The target is a HEAT repeat domain-containing protein from Pseudomonas.

Target sequence: MFKEYEFLLDSIGSEDYWSDVGIDIAASKISQFDSLSWGELEYALSVKSEMWRGRCAESLGDSNDERALRILLALLKAEEESVVIHAIESIESIFLAGYIFDKSQAILALNEGFKEGNRTLKLMKTTLAKKLSE

Starting minibinder: RRNRLNRTYRLYLEALRLASNAGTPEAEEYLRELIKERARFAAGEGVTPEAFDAFVQEVLRKFR

All structures and binding changes here are computed predictions, not measurements.

Q: The first trial combines binder mutations Leu5Glu, Glu28Trp, Arg32Ser and Ile35Met. Loop residue Leu5 has no steady contact. On helix 2, Glu28 salt-bridges target Arg119, Arg32 touches target Leu123, and Ile35 meets target Leu123, Met124 and Thr127. Predicted gain, loss, or wash?

A: Loss, with no reliable bound structure. Removing the salt bridge may contribute, but no mutation is isolated.

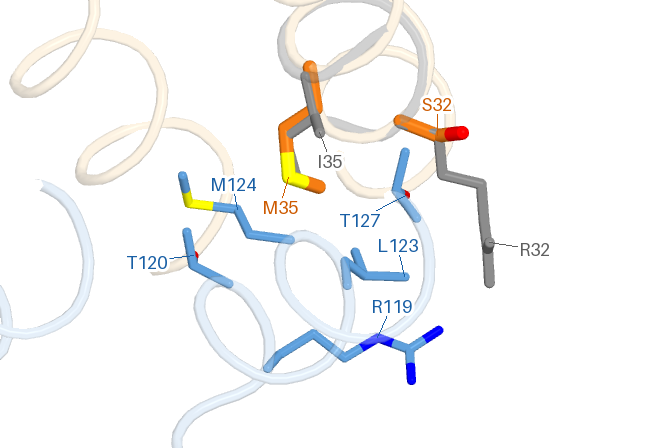
Ile35Met and Arg32Ser overlaid on the starting pose near target Arg119 and Leu123, with old side chains gray, new ones orange and target residues blue. Throughout, dashed lines are the polar contacts of just the one model drawn; some don't hold up in repeat predictions, and the text doesn't count them.

Q: Binder Ala43, on helix 2, rests against target Leu96. Does Ala43Ile affect binding?

A: It seems to: predicted binding weakens, and the binder's placement becomes uncertain. Branched isoleucine may need too much room.

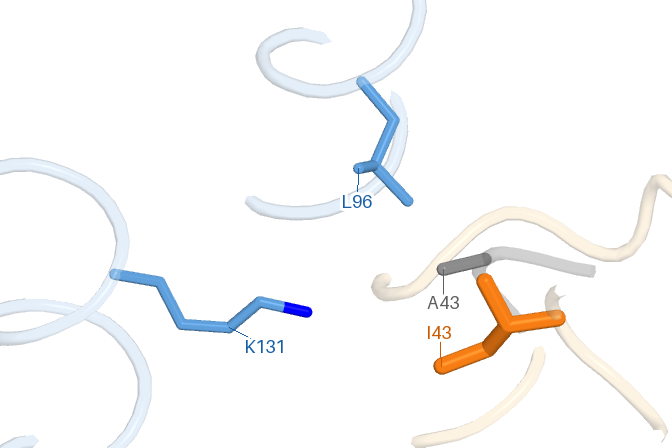
Ala43Ile overlaid on the starting pose near target Leu96.

Q: Binder Leu13, on helix 1, contacts target Ile85. Is Leu13Arg predicted to bind tighter or looser?

A: Much tighter, and it becomes the baseline. Arg13 touches target Ile85 and His86 and salt-bridges target Glu89, so charge pairing probably helps. Binder Tyr9 loses its hydrogen bonds, while Asn6 and Arg10 gain bonds to target Ser19.

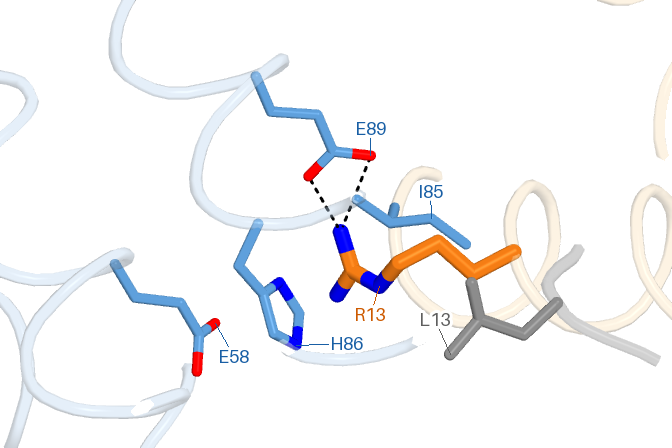
Leu13Arg with target Ile85, His86 and Glu89.

Q: Binder Arg38, on helix 2, lies against target Glu89 and salt-bridges target Glu92. Is Arg38Met a gain, loss, or wash?

A: A large predicted loss, with no dependable pose. Neutral methionine likely suits this acidic patch poorly.

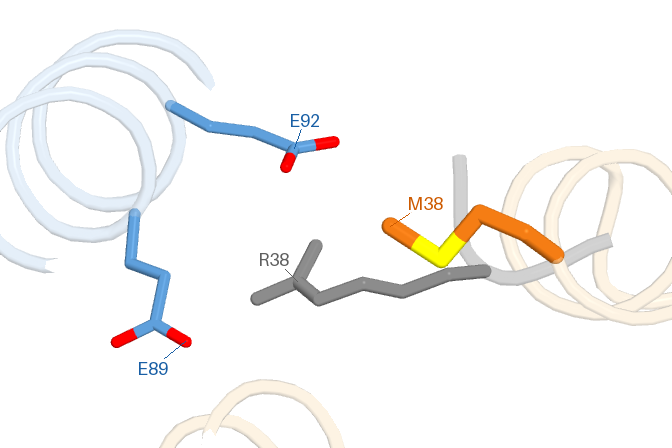
Arg38Met with target Glu89 and Glu92.

Q: Binder Ser20, on helix 1, hydrogen-bonds to target Thr120. Does Ser20Glu affect predicted binding?

A: It doesn't appear to, so the baseline stays. Glu20 keeps that bond and adds others to the target backbone at Arg119 and Thr120. Binder Leu16 loses touch with target Met124, perhaps offsetting them.

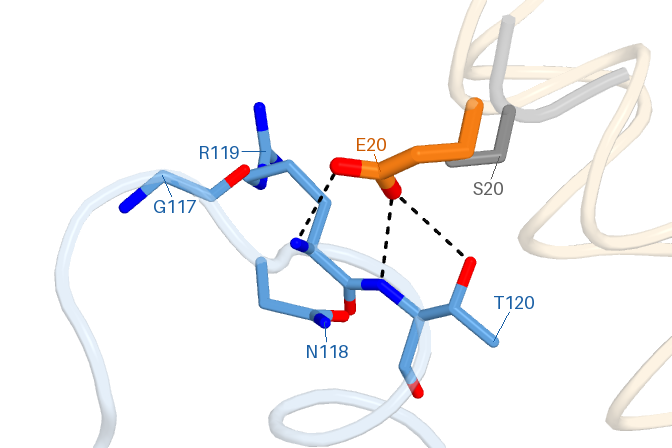
Ser20Glu with target Asn118, Arg119 and Thr120.

Q: This trial combines Arg17Lys, Ser20Glu, Glu28Asp and Arg32Glu. Binder Arg17, on helix 1, has no steady partner, Ser20 bonds to target Thr120, Glu28 pairs with target Arg119, and Arg32 touches target Leu123 near that same arginine. Tighter or looser?

A: Tighter in the prediction, and all four enter the baseline. Lys17 grazes target Glu81, while Glu20, Asp28 and Glu32 keep the Thr120 bond, Arg119 bridge and Leu123 contact with the target. Reversing the charge at 32 plausibly relieves repulsion, though the credit cannot be divided here.

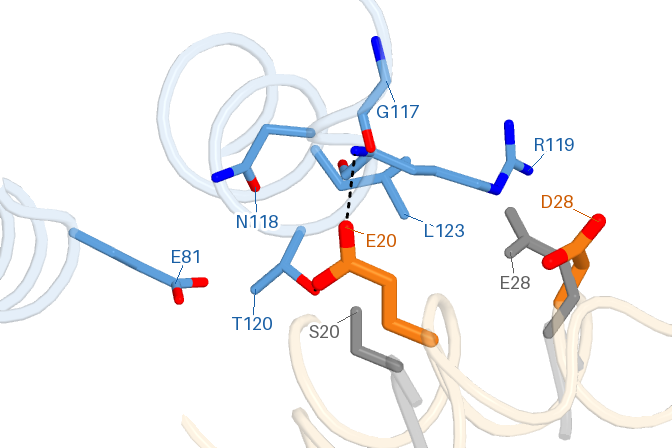
Ser20Glu and Glu28Asp with target Glu81, Arg119 and Thr120.

Q: Binder Glu32 leans on target Leu123. Is Glu32Gln a gain, loss, or wash?

A: A predicted loss. The similarly sized glutamine keeps that contact, suggesting that negative charge matters near target Arg119.

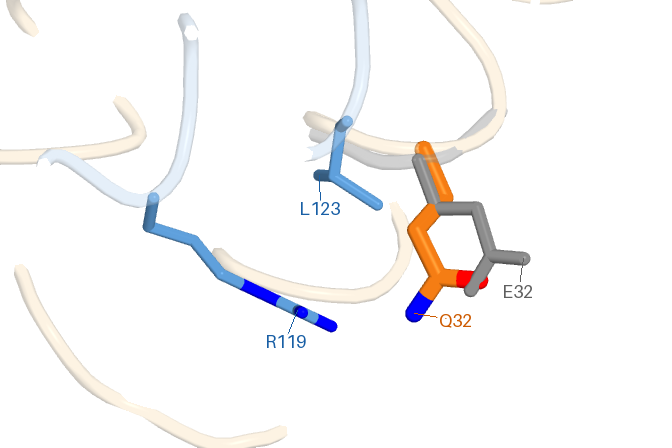
Glu32Gln with target Arg119 and Leu123.

Q: Binder loop residue Asn3 touches target Asp20, Asp28 pairs with target Arg119, Ile35 nestles among target Thr120, Leu123, Met124 and Thr127, and Arg38 pairs with target Glu92. Do Asn3Glu, Asp28Gly, Ile35Met and Arg38Glu together affect binding?

A: They seem to: predicted binding weakens sharply, and no clear arrangement emerges. Removing salt bridges and placing acids beside target acids are likely costs.

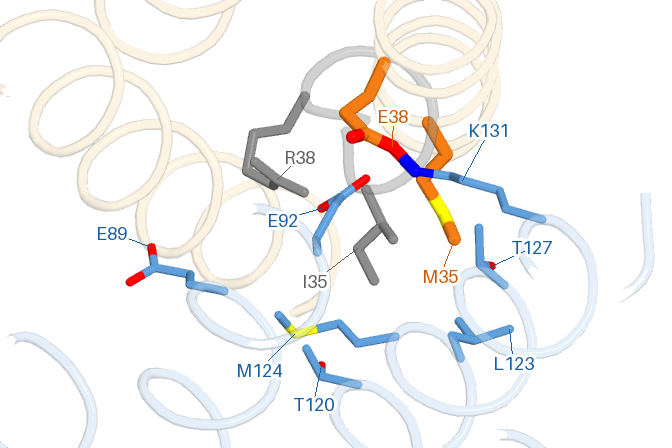
Ile35Met and Arg38Glu with target Glu92, Leu123 and Met124.

Q: Binder Ile35 sits against the target helix from Thr120 to Thr127. Is Ile35Trp predicted to bind tighter or looser?

A: Much looser, and the binder cannot be placed with confidence. Tryptophan's rings are probably too bulky here.

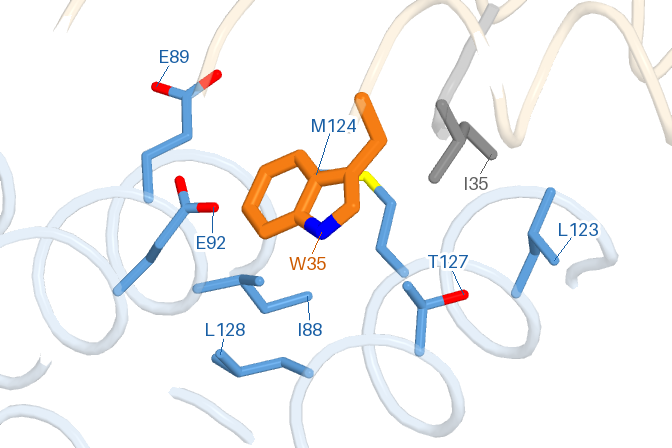
Ile35Trp with target Leu123, Met124 and Thr127.

Q: Binder Arg10, on helix 1, salt-bridges target Asp16. Asp28 and Arg38 pair with target Arg119 and Glu92, and Ile35 meets the target's Leu123 patch. Is combining Arg10Phe, Asp28Glu, Ile35Thr and Arg38Leu a gain, loss, or wash?

A: A large predicted loss, leaving the pose unresolved. Losing Arg38 could be enough, and polar threonine may suit the hydrophobic patch poorly.

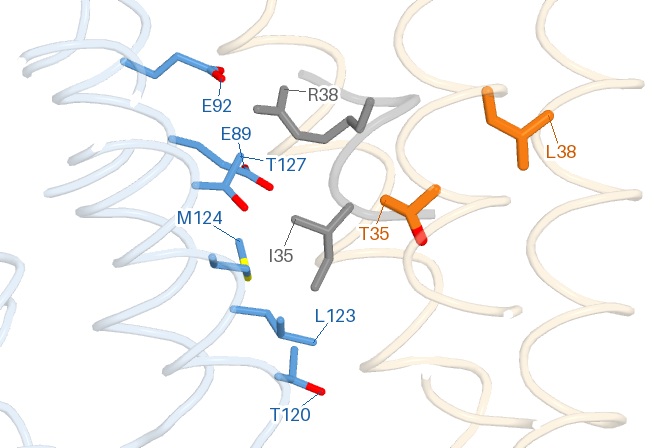
Ile35Thr and Arg38Leu overlaid on the baseline pose near target Glu92 and Leu123.

Q: Binder Arg13, Arg38 and loop residue Glu45 salt-bridge target Glu89, Glu92 and Lys131, respectively. Ala42, on helix 2, grazes target Glu92 and Leu96. Do Arg13Leu, Arg38Gln, Ala42Leu and Glu45Leu together affect binding?

A: They seem to: computed binding weakens greatly, with no trustworthy complex. Stripping away those charge pairs is the likely cause.

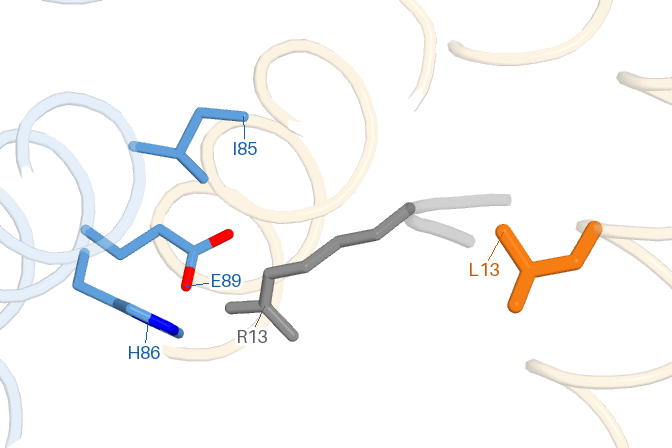
Arg13Leu overlaid on the baseline pose near target Ile85 and Glu89.

Q: This trial combines Asn3Gly, Tyr12Lys, Arg13Leu and Glu45Pro. Binder Asn3 touches target Asp20, Tyr12 on helix 1 brushes target Glu89 and Met124, and Arg13 and Glu45 pair with target Glu89 and Lys131. Tighter or looser?

A: Much looser, as modelled. Lys12 takes over the bridge to target Glu89 and Leu13 meets target Ser82 and Ile85, but Gly3 makes only glancing contact and Pro45 nothing steady. Contacts lost at target Arg119, Thr120 and Lys131 may explain the drop.

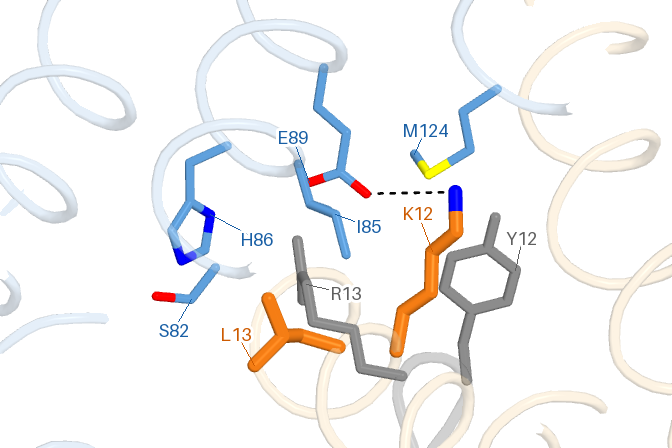
Arg13Leu and Tyr12Lys with target Ser82, Ile85 and Glu89.

Q: Binder Arg10 pairs with target Asp16. Is Arg10Met a gain, loss, or wash?

A: A predicted gain, and the new baseline. Met10 has no steady partner. Binder Tyr9 regains its hydrogen bond to target Glu89, while Arg13 trades its salt bridge for contact with target Ile85. These shifts do not clearly explain the gain.

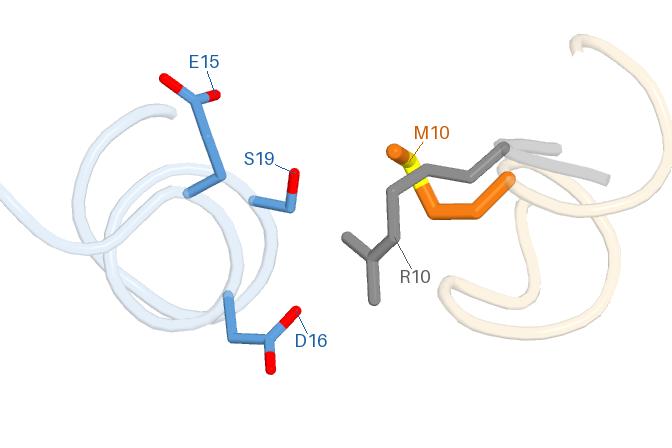
Arg10Met with target Glu15, Asp16 and Ser19.

Q: Binder Glu32 contacts target Leu123. Does Glu32Thr affect binding?

A: It seems to: predicted binding weakens. Thr32 only skims target Arg119 and Leu123, so both lost charge and shorter reach may count.

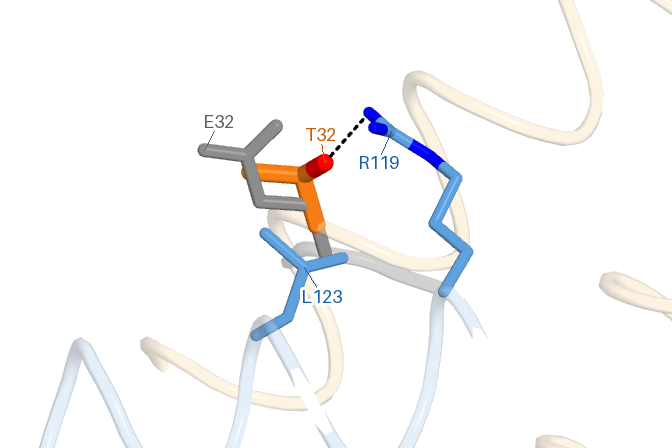
Glu32Thr with target Arg119 and Leu123.

Q: Binder loop residue Arg4 salt-bridges target Glu58. Is Arg4Lys tighter or looser?

A: Neither; predicted affinity roughly matches the baseline, which stays. Lys4 makes no lasting contact, suggesting that this bridge contributes little.

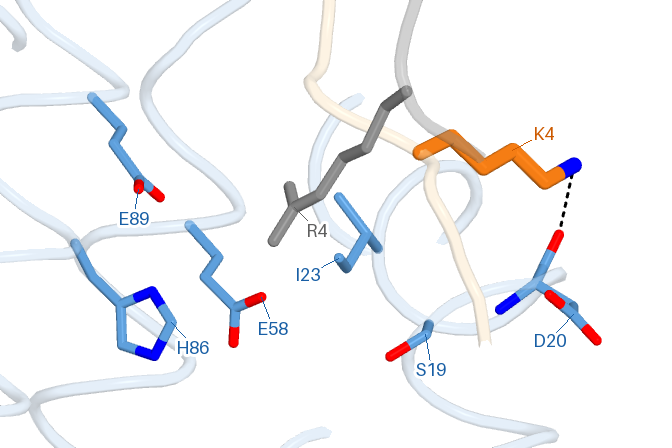
Arg4Lys with target Asp20 and Glu58.

Q: Binder Tyr9 hydrogen-bonds to target Glu89, Asp28 and Arg38 pair with target Arg119 and Glu92, and loop residue Gly44 has no steady contact. Is combining Tyr9Arg, Asp28Phe, Arg38Asn and Gly44Ser a gain, loss, or wash?

A: A large predicted loss, with no well-defined binding mode. Losing the helix 2 salt bridges is a plausible cause.

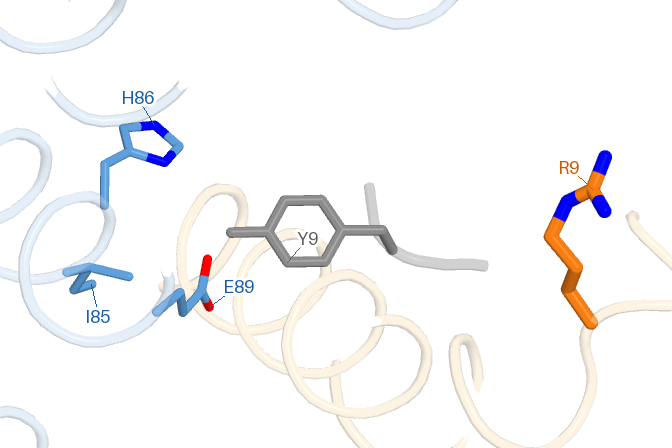
Tyr9Arg overlaid on the baseline pose near target His86 and Glu89.

Q: Binder Arg38 salt-bridges target Glu92. Does Arg38Lys affect binding?

A: It seems to: predicted binding weakens. Lys38 keeps the bridge, but binder Tyr9 lets go of target Glu89. Arginine's broad, hydrogen-bonding tip may matter beyond its charge.

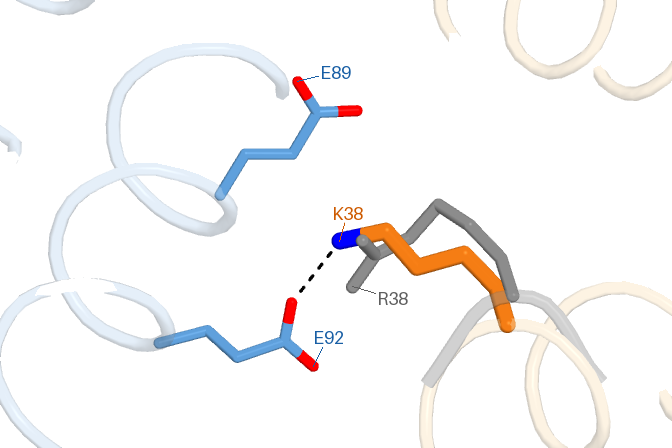
Arg38Lys with target Glu89 and Glu92.

The best design overall carries Arg10Met, Leu13Arg, Arg17Lys, Ser20Glu, Glu28Asp and Arg32Glu. It has a confidently modelled interface and is predicted to bind far better than the start.

Final sequence: RRNRLNRTYMLYREALKLAENAGTPEADEYLEELIKERARFAAGEGVTPEAFDAFVQEVLRKFR

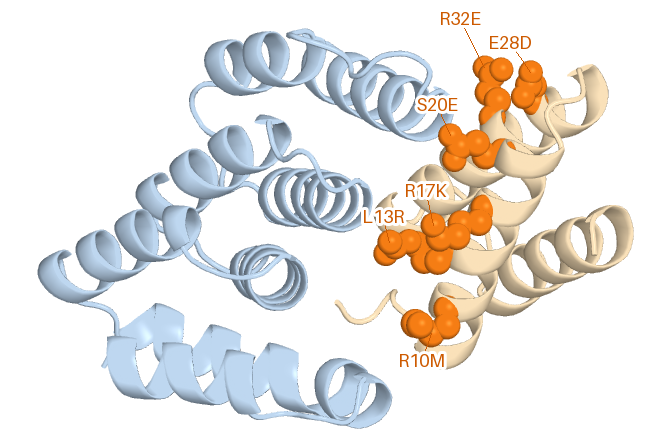
The whole final complex, with the target pale blue, the binder pale orange and side chains that differ from the start as orange spheres.

On binder helix 2, the predictions favor arginine at 38 facing target Glu92, isoleucine at 35 against target Leu123 and Met124, and glutamate at 32 near target Arg119. An acid at 28 also pairs with target Arg119, though it is never tested alone. On helix 1, they favor arginine over leucine at 13, beside target Ile85 and Glu89, and methionine over arginine at 10, for unclear reasons. Binder positions 4 and 20 tolerate the substitutions tried.

The predictions argue against replacing binder Arg38, even with lysine, neutralizing Glu32, or adding bulk at 35 or 43.